# Designing a nanobody against a Megasphaera DUF3343 protein

The target is a DUF3343 domain-containing protein from Megasphaera.

Target sequence: MTERYGLILFPETREAMTAEKEGRAHGLSVRIVPTPGKLVASCGFSLRYDLTGEDELYQFLQHLSVRTDGWYHASRQGLRTDYERWK

Starting nanobody, numbered sequentially along the chain: QVQLQESGGGLVQAGGSLRLSCAASGQGVRILDMGWFRQAPGKEREFVALIDFKTGSPYYADSVQGRFTISRDNAETTVYLQMNSLKPEDTAVYYCAADAVNKKNPRQKRIYWGQGTQVTVSS

Modelled complex:
Amino acid sequence: MTERYGLILFPETREAMTAEKEGRAHGLSVRIVPTPGKLVASCGFSLRYDLTGEDELYQFLQHLSVRTDGWYHASRQGLRTDYERWK
Amino acid sequence: QVQLQESGGGLVQAGGSLRLSCAASGQGVRILDMGWFRQAPGKEREFVALIDFKTGSPYYADSVQGRFTISRDNAETTVYLQMNSLKPEDTAVYYCAADAVNKKNPRQKRIYWGQGTQVTVSS
Repeated sequence: MTERYGLILFPETREAMTAEKEGRAHGLSVRIVPTPGKLVASCGFSLRYDLTGEDELYQFLQHLSVRTDGWYHASRQGLRTDYERWK
Repeated sequence: QVQLQESGGGLVQAGGSLRLSCAASGQGVRILDMGWFRQAPGKEREFVALIDFKTGSPYYADSVQGRFTISRDNAETTVYLQMNSLKPEDTAVYYCAADAVNKKNPRQKRIYWGQGTQVTVSS
């Protein structure tokens, strides 16, 4: 079974937490997760999001001037997760 | 490396309260954030609360906002999670987490986890 989702890395914890709070208040499906160890990151916390709302979330965070450190598409199969950078 | 020791879990009736503690120890790292995740049987580990050590700002998952309070002692080595108005849905193993950077190599960041403490809320 393959699970696909989006993942946003952030330069700082405050950015990640702001993105989750504002995104959820705006009705977007997002949640804080630990940053995967295989990704090079400045912050240990990332935002997982549903790909069906990706374009809306992207525009929303740009409108709020939330700084991000990369947007990824994840594909999880069992214990294995592969990441592909989207932006 | 950082070692995290949770305590304070237990069995409590719905509507009750518990206070979790997490003591951090270790050398060679600077802790940036500390907080709590939880995992119910058959579910993925989910974010509960976090306190930013630089700003002192707390952050909470929507499901616990207004009921849980995260705090830290003045020495920055222990964080607490005061859990009020507990619900059966709060039943989970609660894990302390710390985001830390290596003092000798600040580009090396690592999340450290405790062993977990069980919280069970009965109706």

All structures and binding outcomes here are predictions, with no experimental measurements behind them.

## 1. D99R

Q: What happens when D99R reverses a charge in the binder's CDR3?

A: It brings a large predicted loss. Asp99 hydrogen-bonds to the backbone of target Gly44 and rests against target Phe45, whereas the arginine design has no reliably modelled placement. A long, positive side chain probably cannot replace the acid.

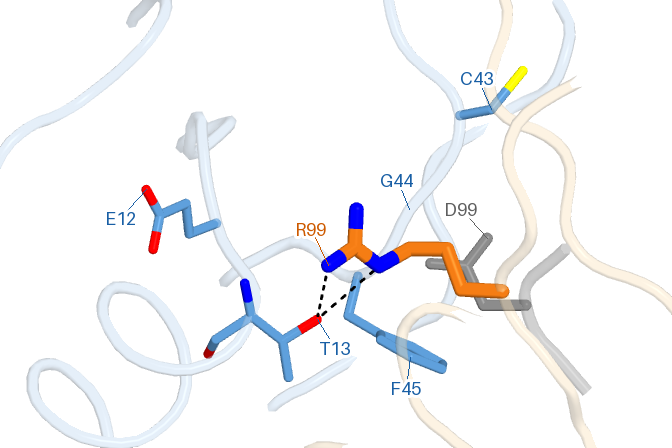
D99R near target Thr13, Gly44 and Phe45, with the old side chain gray, the new one orange and target residues blue. Throughout, dashed lines are the polar contacts of just the one model drawn; only those that persist from model to model count as bonds in the text.

## 2. L50Y

Q: How does L50Y, an aromatic substitution in CDR2, fare?

A: It is predicted to weaken binding greatly. Leu50 touches target Met17 and Phase-matched partner Phe45; tyrosine keeps Met17 but trades Phe45 for Thr13. Binder Asp99 also loses Phe45. Disturbed hydrophobic packing seems to outweigh a new salt bridge between binder Asp52 and target Arg14.

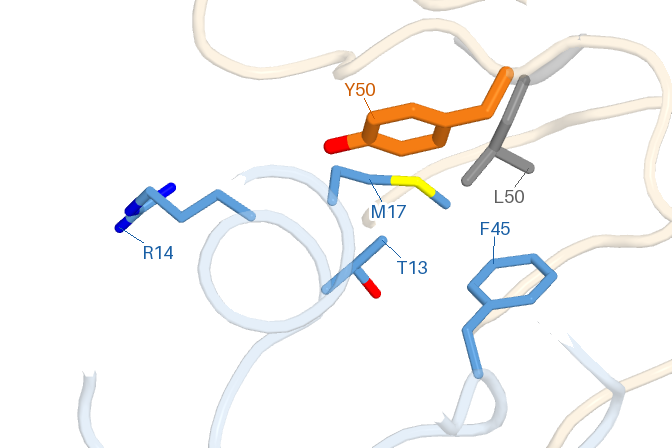
L50Y beside target Thr13, Arg14, Met17 and Phe45.

## 3. D99E

Q: What if D99E lengthens the CDR3 acid?

A: Predicted binding is about the same, so Asp99 stays. Glutamate preserves the contacts with target Gly44 and Phe45 and adds a hydrogen bond to Thr13. The carboxylate appears to matter more than its exact reach.

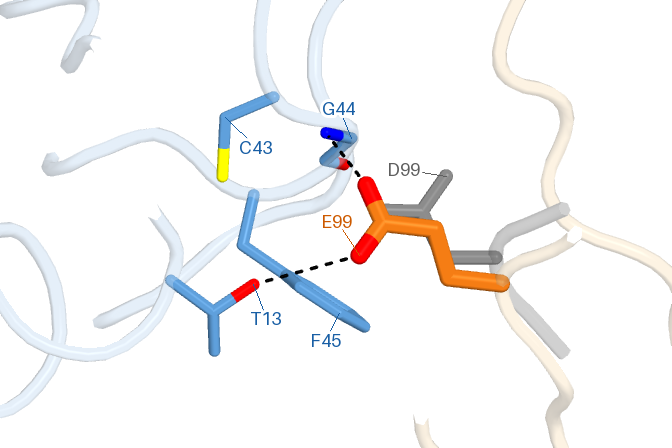
D99E with target Thr13, Gly44 and Phe45.

## 4. K103L, K109G and I111L

Q: What do K103L, K109G and I111L do together in CDR3?

A: This design outperforms in silico and becomes the parent sequence. Lys109 packs against target Ser42 and bonds to its backbone; Gly109 instead forms a backbone-to-backbone hydrogen bond with target Ala41. Leu111 retains target Pro34 and Phe45 but loses Gly44 in this model, while binder Leu50 gains target Thr13. Position 103 makes no lasting contact either way. No single substitution can take the credit.

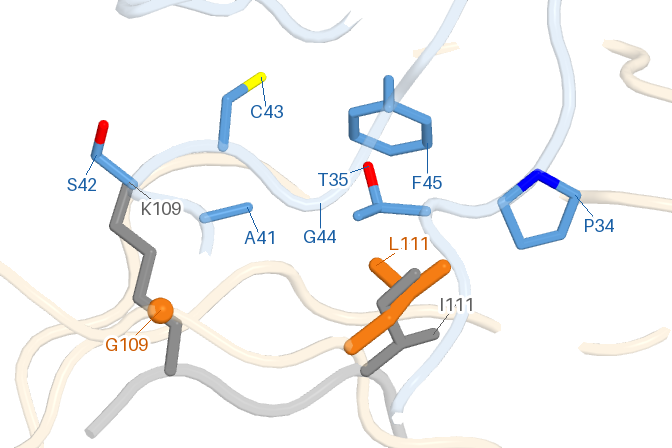
I111L and K109G near target Pro34, Ala41, Ser42 and Phe45.

## 5. V101K

Q: How does adding a positive charge to CDR3 with V101K play out?

A: Expected affinity is essentially unchanged, and the parent sequence stays. Neither valine nor lysine steadily touches the target, which may explain the tolerance.

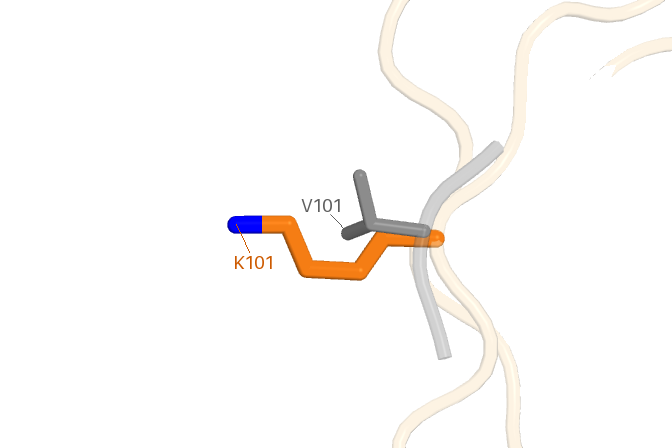
V101K, with no target residue close enough to draw.

## 6. D33V, V101K and Q108P

Q: What comes of combining D33V in CDR1 with V101K and Q108P in CDR3?

A: The result is a predicted gain, and all three carry forward. Val33 gives up aspartate's hydrogen bond to target Thr13 but packs against both Thr13 and Phe45, a plausible home for a nonpolar group. Position 108 shifts from grazing target Val40 and Ala41 to grazing Ala41 and Ser42. Binder Glu44 gains a salt bridge with target Arg48.

V101K still makes no steady contact and is neutral alone, which points to the other two substitutions without separating them.

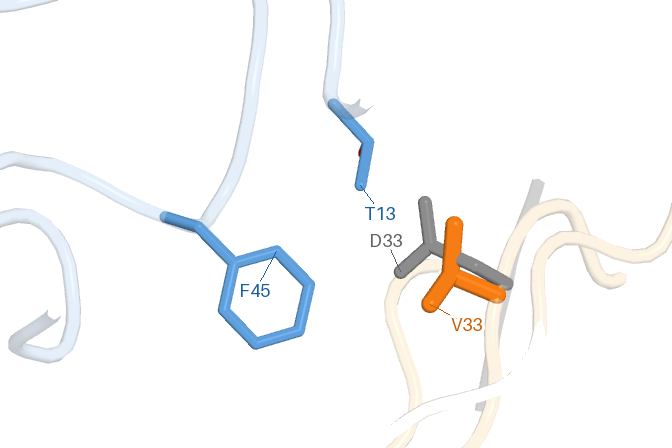
D33V beside target Thr13 and Phe45.

## 7. D99K

Q: How does the new parent sequence respond to D99K in CDR3?

A: The substitution is expected to reduce affinity sharply. As with arginine, no dependable bound structure emerges. Lysine cannot accept a hydrogen bond as aspartate does, so it presumably forfeits the link to target Gly44.

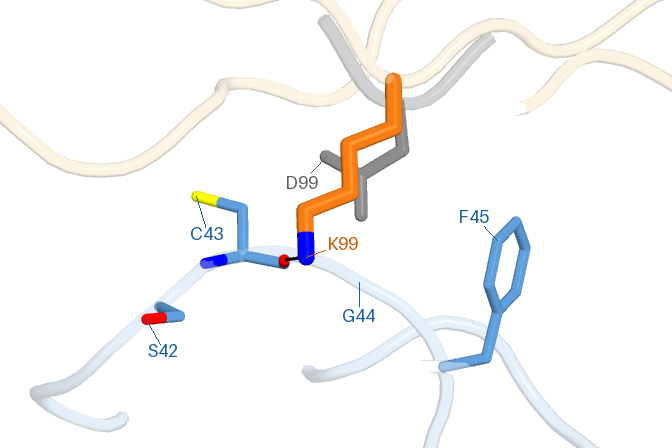
D99K near target Ser42, Cys43, Gly44 and Phe45.

## 8. V33I, Y59Q and D99S

Q: What if V33I, Y59Q and D99S change all three CDRs at once?

A: The design underperforms heavily in silico. Ile33 adds target Met17 to valine's contacts. Gln59 keeps tyrosine's contact with Met17 and adds hydrogen bonds to that residue's backbone and target Glu20. Ser99 bonds to target Thr13 instead of Gly44. Binder Phe47 and Leu50 lose target Met17 and Thr13, respectively. Removing the acid or the aromatic ring could be responsible, but the effects are entangled.

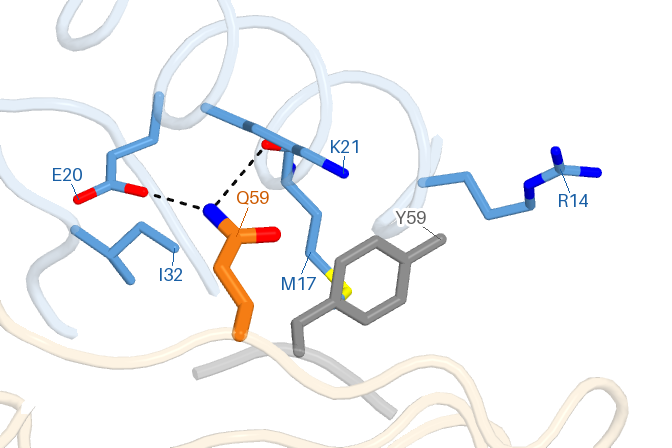
Y59Q with target Met17, Glu20 and Lys21.

## 9. V33E, G109R and L111I

Q: Where do V33E in CDR1 and G109R and L111I in CDR3 lead?

A: They lead to a large predicted loss. Glu33 keeps valine's partners and adds a hydrogen bond to target Thr13. Where Gly109 now only skims the target, Arg109 bonds to its Ser42 backbone and touches Cys43. Ile111 contacts target Gly44 and Phe45 but lacks leucine's Pro34 contact. Burying a charge or crowding the target loop might contribute, though neither is tested alone here.

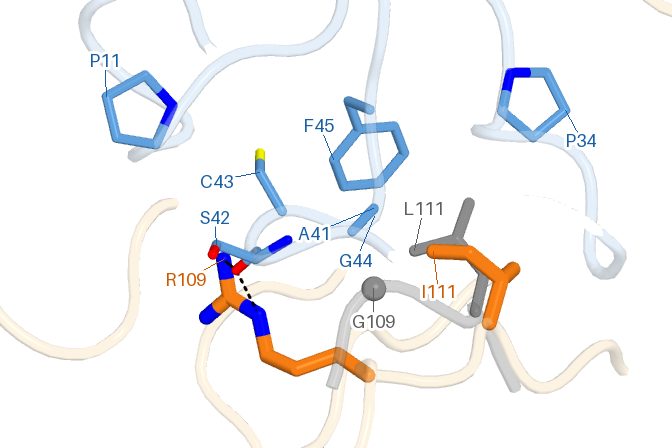
G109R and L111I near target Pro34, Ser42, Cys43 and Phe45.

## 10. N102S

Q: What does the smaller polar side chain of N102S do in CDR3?

A: It is predicted to strengthen binding and joins the parent sequence. Neither Asn102 nor Ser102 holds a steady target contact, so the contacts do not explain the gain.

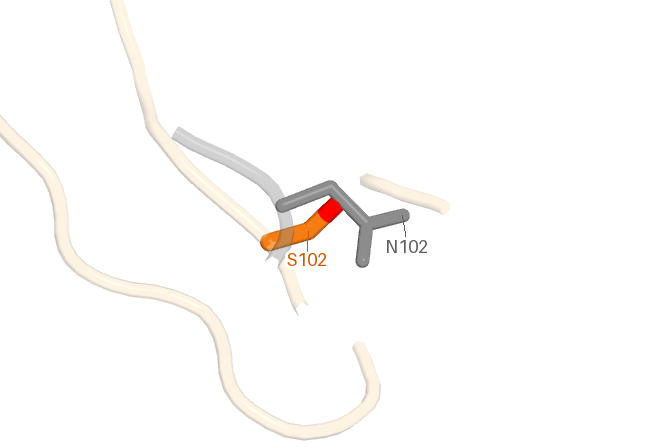
N102S, with no target residue near enough to show.

## 11. D99A

Q: What follows when D99A trims the CDR3 acid to a methyl group?

A: A large predicted loss follows. Alanine touches target Phe45 but loses the hydrogen bond to Gly44, and binder Leu111 loses Gly44 too. This suggests that position 99 needs the acid itself, beyond simply avoiding positive charge.

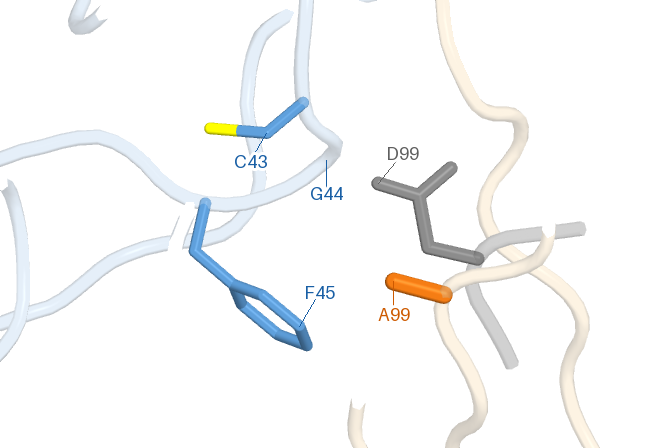
D99A beside target Cys43, Gly44 and Phe45.

## 12. P108I

Q: How does exchanging a CDR3 proline through P108I turn out?

A: It underperforms the parent sequence in silico. Pro108 brushes target Ala41 and Ser42, while isoleucine has no persistent contact. Binder Leu50 and Leu111 lose target Thr13 and Gly44, respectively, although binder Asp99 gains target Phe45. Proline's rigidity may help shape the loop.

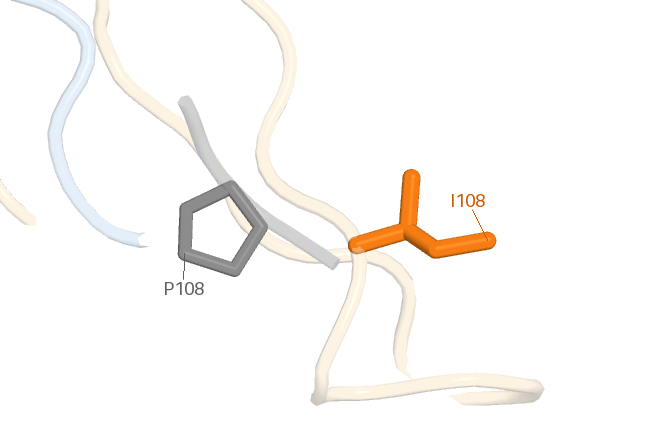
P108I, with the old binder laid onto the new pose and no target residue close enough to draw.

## 13. G109A

Q: What is the effect of G109A, which adds one methyl group to CDR3?

A: It is expected to reduce affinity. Glycine only grazes the target, whereas alanine packs against target Ala41, Ser42 and Cys43 and makes a backbone hydrogen bond with Ala41. These extra contacts do not explain the loss; glycine's backbone freedom may matter more.

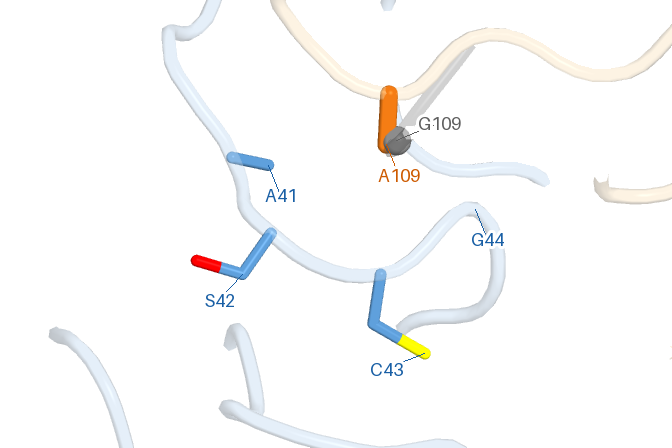
G109A alongside target Ala41, Ser42, Cys43 and Gly44.

## 14. Y59S

Q: What happens when Y59S puts a small polar residue in CDR2?

A: Binding is predicted to weaken greatly. Both residues touch target Met17, so a change of partners is not the explanation. An aromatic ring probably covers methionine's greasy side chain far better than serine can.

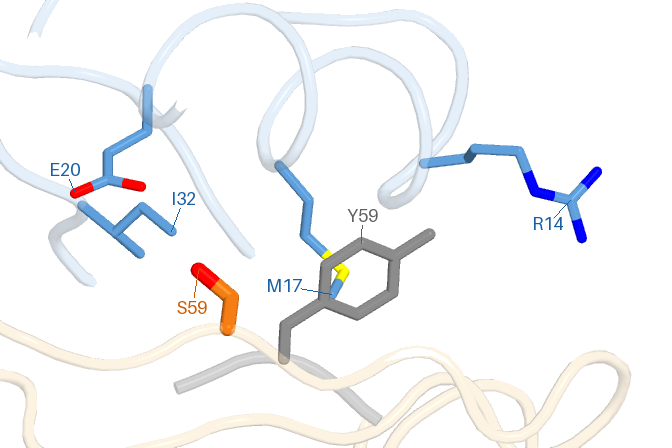
Y59S near target Arg14, Met17, Glu20 and Ile32.

## 15. V33Q, T55V and G109P

Q: How do V33Q, T55V and G109P, one in each CDR, perform together?

A: They underperform by a wide margin in silico. Gln33 gains a hydrogen bond to target Thr13 but loses valine's contact with Phe45. Pro109 settles against target Ser42, and binder Leu111 loses target Gly44. Position 55 has no regular contact before or after. Polarity at 33 and stiffness at 109 are both plausible causes.

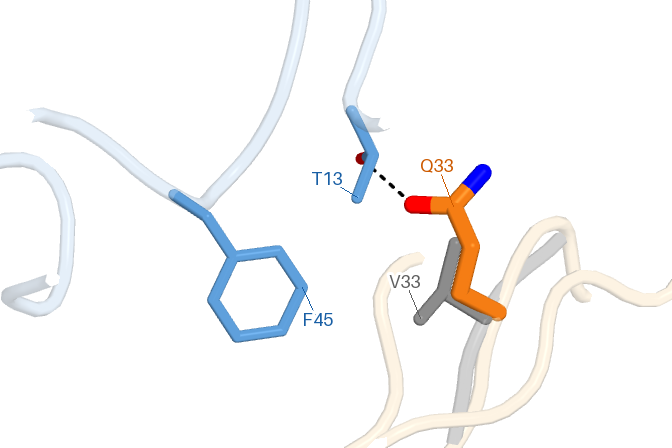
V33Q beside target Thr13 and Phe45.

## 16. L111F

Q: What does an aromatic ring do in CDR3 with L111F?

A: It produces a large predicted loss. Phenylalanine meets the same target residues as leucine: Pro34, Gly44 and Phe45. Binder Leu50 loses target Thr13 while binder Asp99 gains target Phe45, hinting that the bulkier ring shifts the fit.

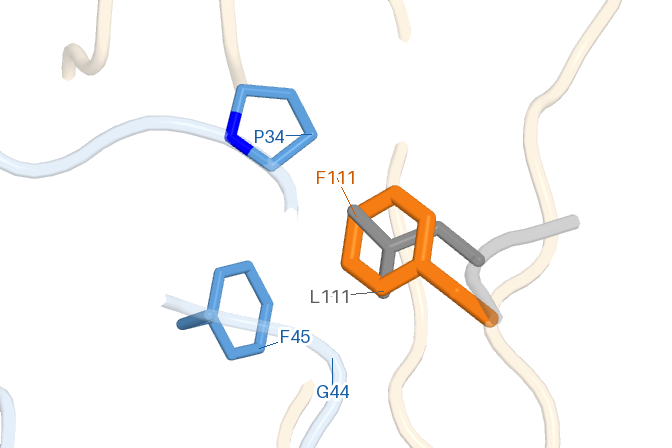
L111F with target Pro34, Gly44 and Phe45.

## What this target wants from a binder

Design 10 is the best overall and far outperforms the starting nanobody in silico, with a confidently modelled interface. It carries D33V, V101K, N102S, K103L, Q108P, K109G and I111L.

Final sequence: QVQLQESGGGLVQAGGSLRLSCAASGQGVRILVMGWFRQAPGKEREFVALIDFKTGSPYYADSVQGRFTISRDNAETTVYLQMNSLKPEDTAVYYCAADAKSLKNPRPGRLYWGQGTQVTVSS

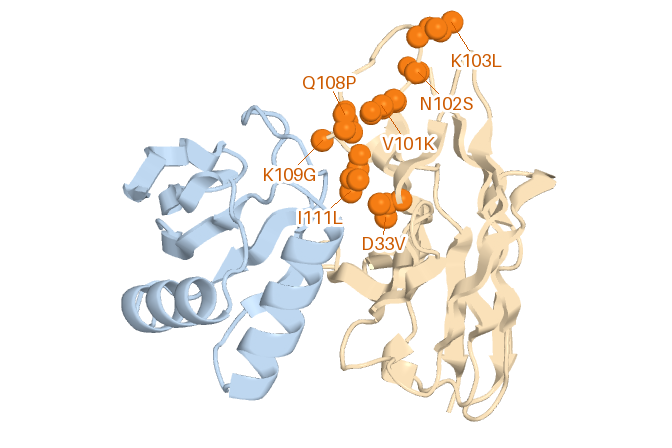
The final complex, with the target pale blue, the binder pale orange and side chains that differ from the start as orange spheres.

The predictions favor a closely fitted hydrophobic face over target Thr13, Met17, Pro34 and Phe45. The binder supplies a small nonpolar Val33, medium-sized Leu50 and Leu111, and an aromatic Tyr59. Its framework adds packing from Phe37, Phe47 and Trp113, plus salt bridges from Glu44 to target Arg31 and Arg76 and from Asp62 to target Arg24, although no design varies these framework positions.

In CDR3, the models favor an acid at 99 to bond with the target's Gly44 backbone, along with Pro108, Gly109 and, for unclear reasons, Ser102. They disfavor positive charge or alanine at 99, aromatic bulk at 50 or 111, and shrinking Tyr59 to serine.